A lone tyrosine is the only aromatic residue in this site on chorismate mutase, a largely helical surface where aliphatic side chains lie among charged ones.

Target sequence: MSETPNPEEMSLEELRREIEDIDREIVELIARRTYVADTVAAVKDERDLPTTDEGQEERVMERAGENAEQFDVDANLVKAIFRLLIELNKVEQRESR

Starting minibinder: SRRRERLELVADAIQALLALFSGEISDEELAEAFEEKAALAEETGLQEFFDRFAEIVRELRER

This is the structural model for those sequences.
Amino acid sequence: MSETPNPEEMSLEELRREIEDIDREIVELIARRTYVADTVAAVKDERDLPTTDEGQEERVMERAGENAEQFDVDANLVKAIFRLLIELNKVEQRESR
Amino acid sequence: SRRRERLELVADAIQALLALFSGEISDEELAEAFEEKAALAEETGLQEFFDRFAEIVRELRER
């Protein structure tokens, strides 16, 4: 029912609104991902595990590249975005201690 | 709030990356945008990251 219309059939105004909605969803997902990462950090803290886990960060970056290819998006763009998200999580975790 | 401000800075940084990869801005314009983001960030770790992020992106694109 509430399906995204085919972009080739949308007016310019409808396309602009669609982009605005997508942008809002991106921010919502960033916030949600950050919250989940904070929860992971709390669990690590309870278990005396280090905050930074380079092996896990590498897996996140590898998955970002794989997902980028799956969705036909530039892998370097997606990796740059996920590098930002990882660094945001580190800042949030330091501030919550 | 500081958390909201950090999210907004990162969202703005993502928009700058989109502009770079679409050809709308240059590598130098991205670096300037990230330097501005660094000046707005209150946390030292985020400031340092934004200051160096344009170089990180350049390295990723060269691979």

All structures and binding effects here are computed, and confirming them would take experiments. Each mutant is compared with the parent, the best design so far. Substitutions are in the binder; three-letter residue names belong to the target unless marked otherwise.

## Mutant 1

Valine 10 to leucine and leucine 17 to methionine alter helix 1 residues touching Leu88 and Ala80/Ile81, respectively. Does predicted binding drop?

Result: Yes, sharply. No reliable pose emerges, so crowding by the longer side chains is only a guess.

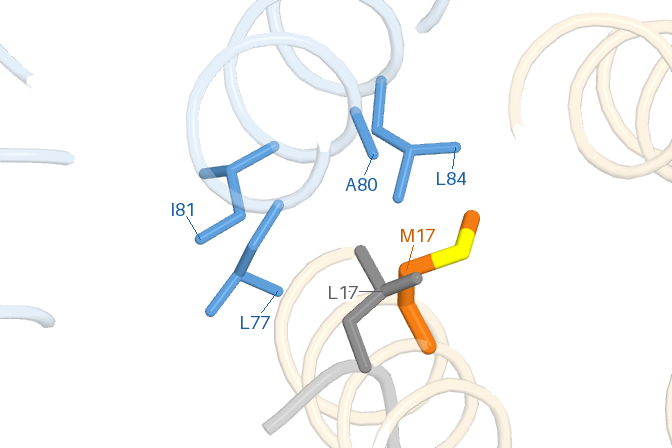
Leucine 17 to methionine near Ala80 and Ile81, with the old side chain gray, the new orange and target residues blue. Here and below, any dashes link polar atoms that lie close in one sampled model; only those that persist from model to model count as bonds in the text.

## Mutant 2

Leucine 18 to glutamate (helix 1) and leucine 46 to histidine (helix 3) replace the partners of Leu77 and Val91. Is this a stronger or weaker candidate?

Result: Weaker, by prediction. Its placement is uncertain; polar groups probably suit these hydrophobic partners poorly.

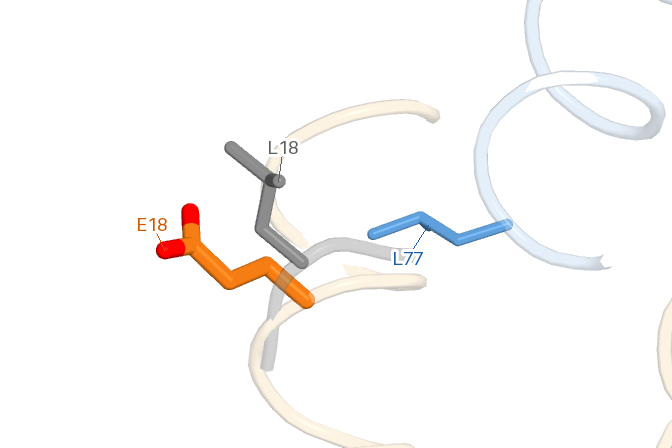
Leucine 18 to glutamate beside Leu77.

## Mutant 3

Leucine 7 to valine shortens a helix 1 residue resting on Ile30 and Ala31. Does it hurt modelled binding?

Result: No, it helps, and this becomes the parent. Valine keeps Ile30, while binder Arg6 gains packing against Glu95. The smaller residue may let the helix settle better.

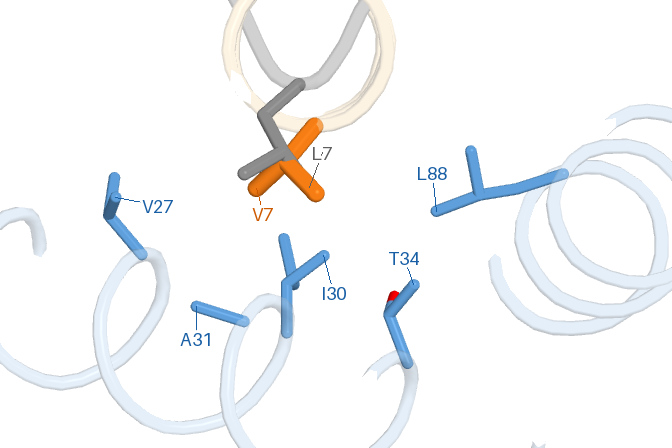
Leucine 7 to valine near Ile30 and Ala31.

## Mutant 4

Alanine 11 to arginine enlarges a helix 1 residue grazing Val27 and Ile30; phenylalanine 53 to isoleucine removes a helix 3 ring lying against Ala80 and Leu84. How does predicted affinity compare?

Result: It falls far short of the parent's, with no dependable pose. Arginine's bulk or the missing ring could be responsible.

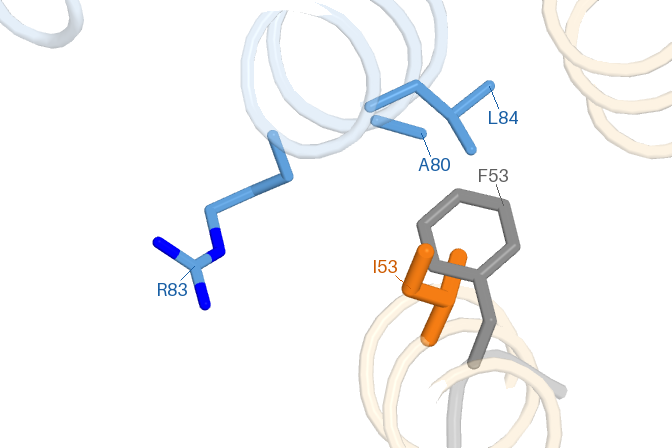
Phenylalanine 53 to isoleucine, laid onto the parent's pose, near Ala80 and Leu84.

## Mutant 5

Arginine 6 to leucine replaces a helix 1 residue that touches Leu88 and Val91 and salt-bridges Glu92 and Glu95. Arginine 61 to tyrosine replaces one in helix 3 brushing Asn76. Should they help engagement?

Result: No, they are predicted to hinder it greatly. The binder cannot be placed confidently, perhaps because leucine cannot form those salt bridges.

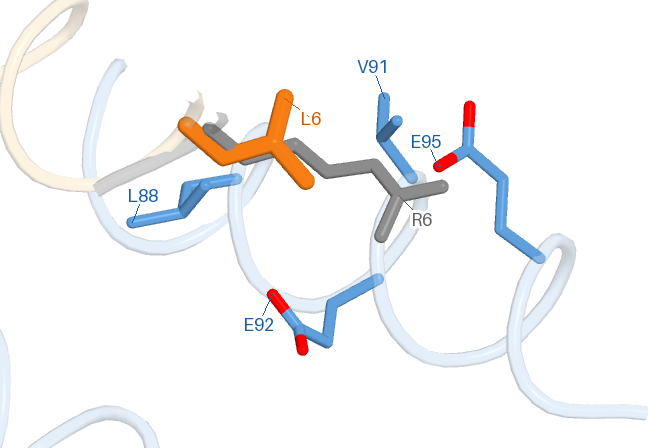
Arginine 6 to leucine near Glu92 and Glu95.

## Mutant 6

Phenylalanine 21 to histidine changes a helix 1 ring contacting Asp74, Asn76 and Leu77. Does computed binding drop?

Result: Yes, it drops. Histidine keeps Asp74 and Leu77 but loses Asn76, and contacts shift along the helix. The smaller, more polar ring may pack less well.

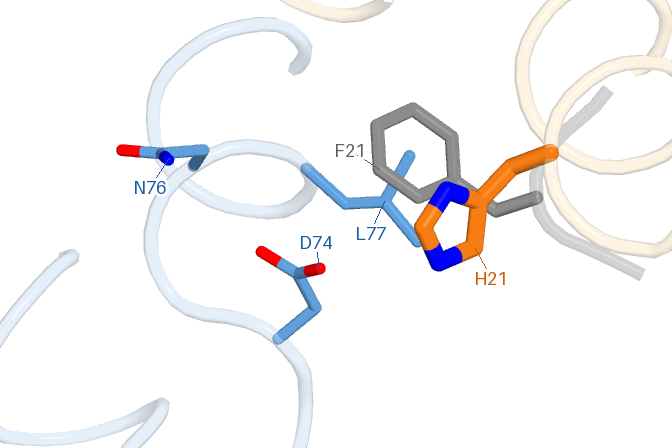
Phenylalanine 21 to histidine beside Asp74, Asn76 and Leu77.

## Mutant 7

Phenylalanine 21 to histidine returns with valine 10 to alanine, glutamine 15 to phenylalanine and isoleucine 56 to valine. In helix 1, position 10 touches Leu88 and 15 grazes Asp23; in helix 3, 56 has no steady partner. Stronger or weaker?

Result: Stronger, by prediction, and all four carry forward. Alanine keeps Leu88, and histidine Asp74 and Leu77. The new phenylalanine covers Asp23, Ile26 and Val27, while valine reaches Ala80 and Arg83. Since histidine alone hurts, the other substitutions presumably compensate, perhaps through this added packing.

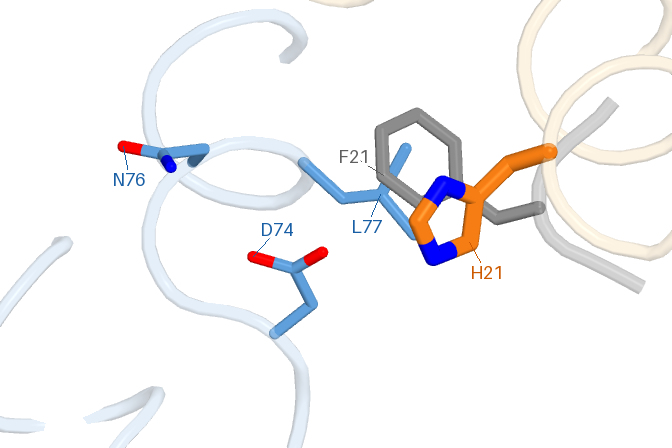
Phenylalanine 21 to histidine, again with Asp74, Asn76 and Leu77.

## Mutant 8

Arginine 61 to alanine and glutamate 62 to alanine trim helix 3 residues lacking steady target contacts. Does predicted binding suffer?

Result: No, it improves, and both are kept. Neither alanine engages the target, though binder Arg2 and Arg6 gain salt bridges to Glu95 and Asp38, respectively. The benefit seems indirect, possibly reflecting alanine's preference for helices.

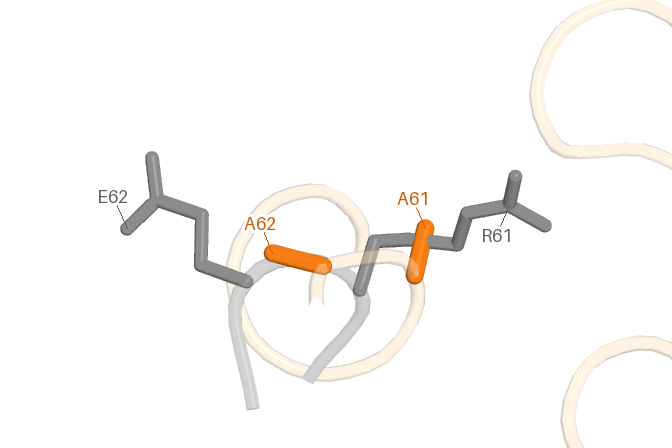
Arginine 61 to alanine and glutamate 62 to alanine, with no target residue close enough to draw.

## Mutant 9

Leucine 17 to methionine accompanies valine 56 to isoleucine. Both old residues touch Ala80 and Leu84; leucine also meets Ile81, and valine Arg83. How does modelled affinity compare?

Result: It falls far below the parent's. Both positions lose Leu84, suggesting that longer side chains fit this stretch poorly.

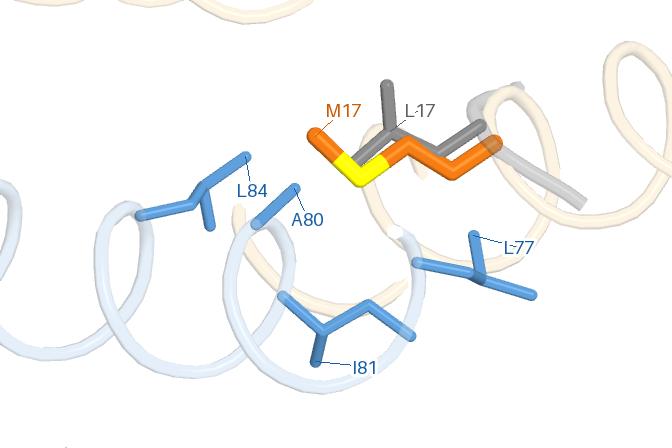
Leucine 17 to methionine near Ala80, Ile81 and Leu84.

## Mutant 10

Histidine 21 to leucine replaces a residue that hydrogen-bonds to Asp74 and touches Leu77. Arginine 52 to tryptophan removes a helix 3 charge lying against the likewise positive Arg83. Would you expect better engagement?

Result: No, it is predicted to be much worse. Tryptophan still meets Arg83, but leucine retains only Leu77. Losing the hydrogen bond may outweigh any relief from repulsion.

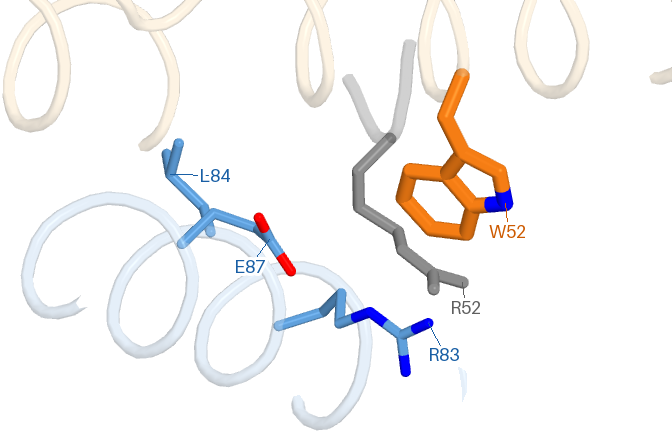
Arginine 52 to tryptophan near Arg83 and Glu87.

## Mutant 11

Glutamate 8 to glutamine neutralizes a helix 1 residue with no consistent target contact. Does predicted binding drop?

Result: Yes, it drops. Glutamine skims Val27, and binder Arg6 loses its Asp38 bridge while gaining Glu95 packing. The contacts offer no clear explanation.

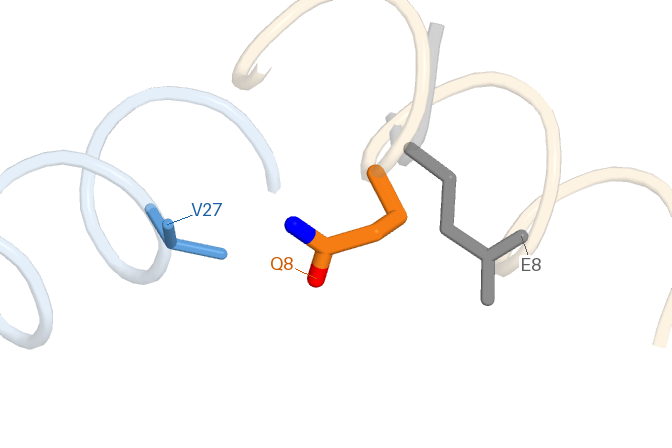
Glutamate 8 to glutamine beside Val27.

## Mutant 12

Leucine 17 to valine shortens the partner of Ala80, Ile81 and Leu84. Phenylalanine 49 to lysine replaces a helix 3 ring covering Leu84, Glu87 and Leu88. Stronger or weaker?

Result: Much weaker, as modelled. Valine only brushes Leu77 and Leu84, while lysine hydrogen-bonds to the backbone of Glu87 and Lys90. Lost hydrophobic packing is the likely cost.

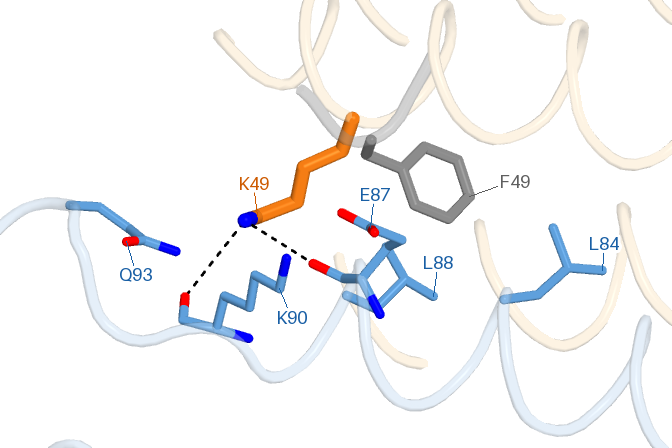
Phenylalanine 49 to lysine near Leu84, Glu87 and Lys90.

## Mutant 13

Arginine 2 to lysine alters a loop residue salt-bridged to Glu95, and leucine 46 to valine alters one touching Val91. Do they hurt computed binding?

Result: Yes, badly. Lysine hardly reaches Glu95, and valine loses steady contact. Both replacements may be too short.

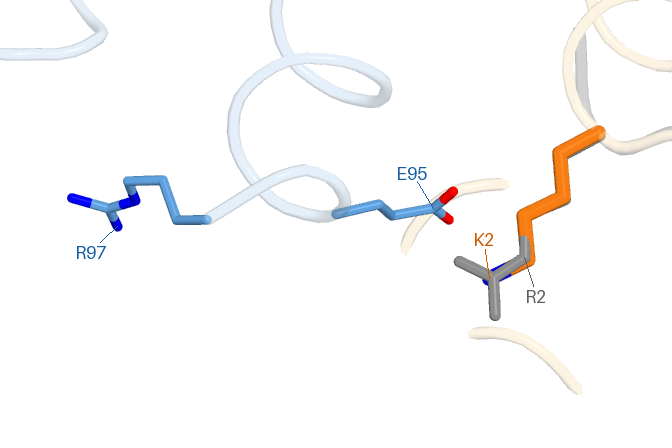
Arginine 2 to lysine near Glu95 and Arg97.

## Mutant 14

Phenylalanine 49 to glutamine changes only the ring on Leu84, Glu87 and Leu88. How does predicted affinity compare?

Result: It falls far short. Glutamine touches Val91 instead, and binder Leu17 loses Ala80 and Ile81. The ring appears to anchor packing that a polar amide cannot sustain.

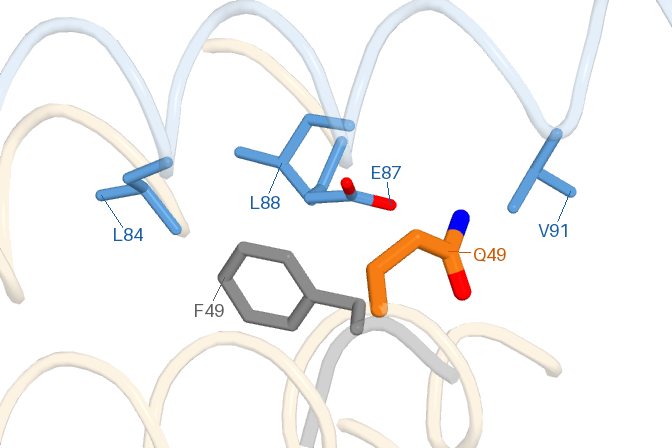
Phenylalanine 49 to glutamine among Leu84, Glu87, Leu88 and Val91.

## Mutant 15

Leucine 46 to methionine changes the partner of Val91; arginine 63 to glutamine changes the terminal residue, which has no regular contact. Should they help engagement?

Result: Yes, they are predicted to help, and both join the parent. Methionine spans Leu88 and Val91, while glutamine hydrogen-bonds to Asn76. Either the longer hydrophobic reach or the new bond could explain the gain.

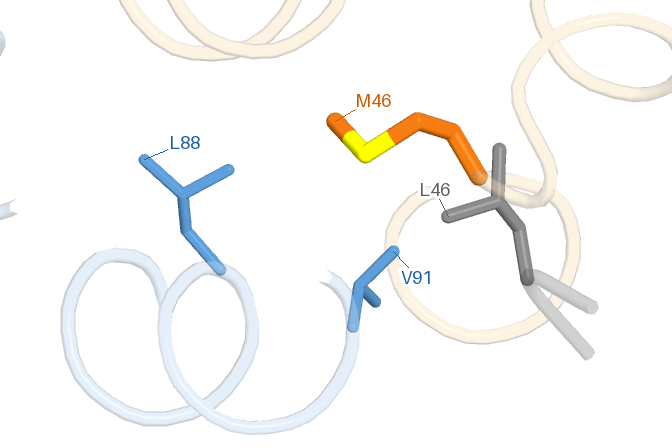
Leucine 46 to methionine beside Leu88 and Val91.

## Mutant 16

Alanine 10 to valine enlarges a residue on Leu88, while phenylalanine 49 to lysine again replaces the ring on Leu84, Glu87 and Leu88. Does modelled binding drop?

Result: Yes, steeply. Valine adds Leu84. Lysine salt-bridges Glu87 and touches Val91, but leaves both leucines and approaches the positive Arg94. A salt bridge seems a poor exchange for the ring.

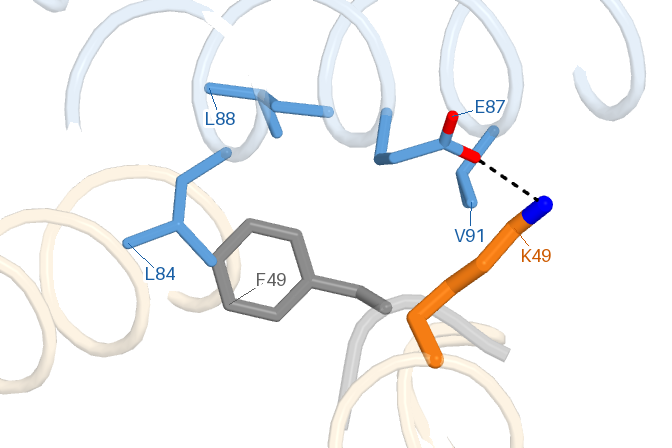
Phenylalanine 49 to lysine near Leu84, Glu87, Leu88 and Val91.

## Mutant 17

Arginine 6 to glutamine replaces a residue bridging to Glu92 and touching Glu95. Isoleucine 14 to tyrosine enlarges helix 1's contact with Ile81 and Leu85. Does predicted binding suffer?

Result: Yes, greatly. Glutamine hydrogen-bonds to Glu95. Tyrosine leaves Ile81, touches Ile30, Leu84 and Leu85, and hydrogen-bonds to Leu84's backbone. Lost charge or excess bulk may outweigh these contacts.

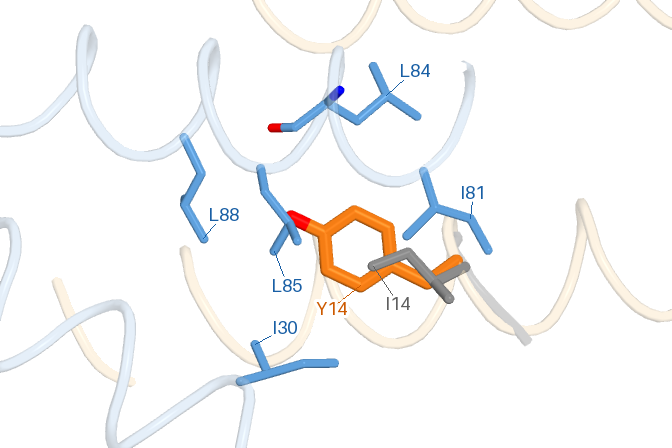
Isoleucine 14 to tyrosine among Ile30, Ile81, Leu84 and Leu85.

## Mutant 18

Alanine 11 to phenylalanine enlarges a residue grazing Val27 and Ile30; glycine 45 to tyrosine enlarges a loop residue skimming Val91, Arg94 and Glu95. How does computed affinity compare?

Result: It is far lower, and no trustworthy pose emerges. The rings may lack room, or the loop may need glycine's flexibility.

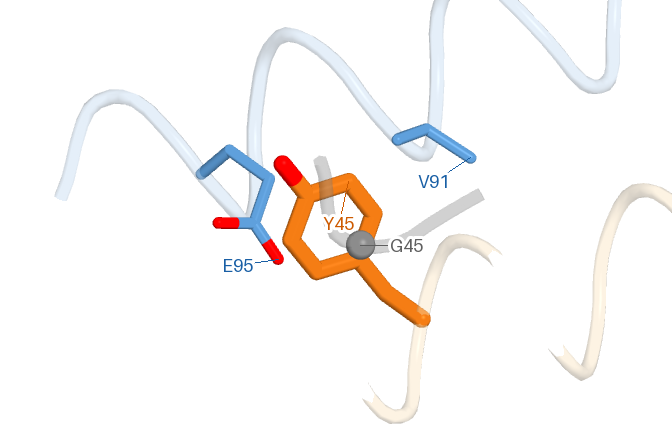
Glycine 45 to tyrosine, laid onto the parent's pose, near Val91 and Glu95.

## Mutant 19

Valine 56 to proline and leucine 60 to alanine alter helix 3 residues touching Ala80 and Asn76/Leu77, respectively. Would you expect them to help?

Result: No, predicted binding is much weaker. Neither keeps steady contact, and binder Gln63 loses Asn76. Proline probably distorts the helix, while alanine lacks reach.

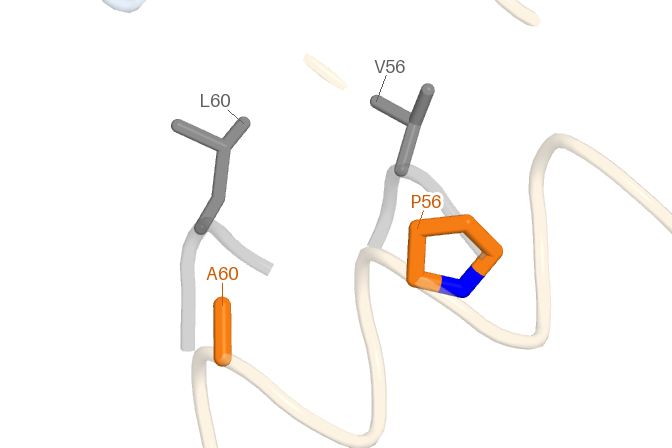
Valine 56 to proline and leucine 60 to alanine, with the parent laid onto the new pose and no target residue close enough to draw.

## What the target wants

The best design is mutant 15, which also inherits the substitutions of mutants 3, 7 and 8. It is predicted to bind far better than the start, with a confidently modelled interface.

Final sequence: SRRRERVELAADAIFALLALHSGEISDEELAEAFEEKAALAEETGMQEFFDRFAEVVRELAAQ

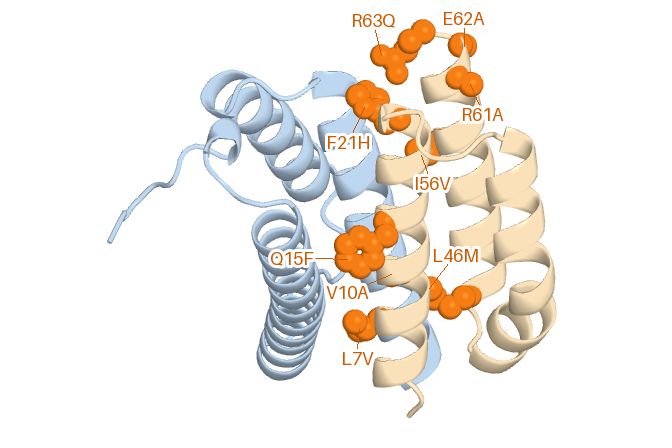
The final complex, with the target pale blue, the binder pale orange and side chains differing from the start as orange spheres.

The predictions favor a hydrophobic face, built from helices 1 and 3, covering the target from Leu77 to Val91. The clearest preferences, each tested alone, are phenylalanine at binder position 49 and valine at 7. Combined substitutions suggest alanine at 10 and 11, isoleucine at 14, leucine at 17, 18 and 60, phenylalanine at 15 and 53, methionine at 46 and valine at 56.

Around that face, the favored design offers arginines at 3 and 6 to the acidic patch around Glu92, and glutamine at 63 to Asn76. Its histidine at 21 hydrogen-bonds to Asp74, although that substitution is unfavorable alone.

The predictions argue against polar residues at 49 and glutamine at 8. Less certainly, they discourage added bulk at 10, 11, 14 or 45, reshaping 17, removing the charge at 6, and placing proline in helix 3.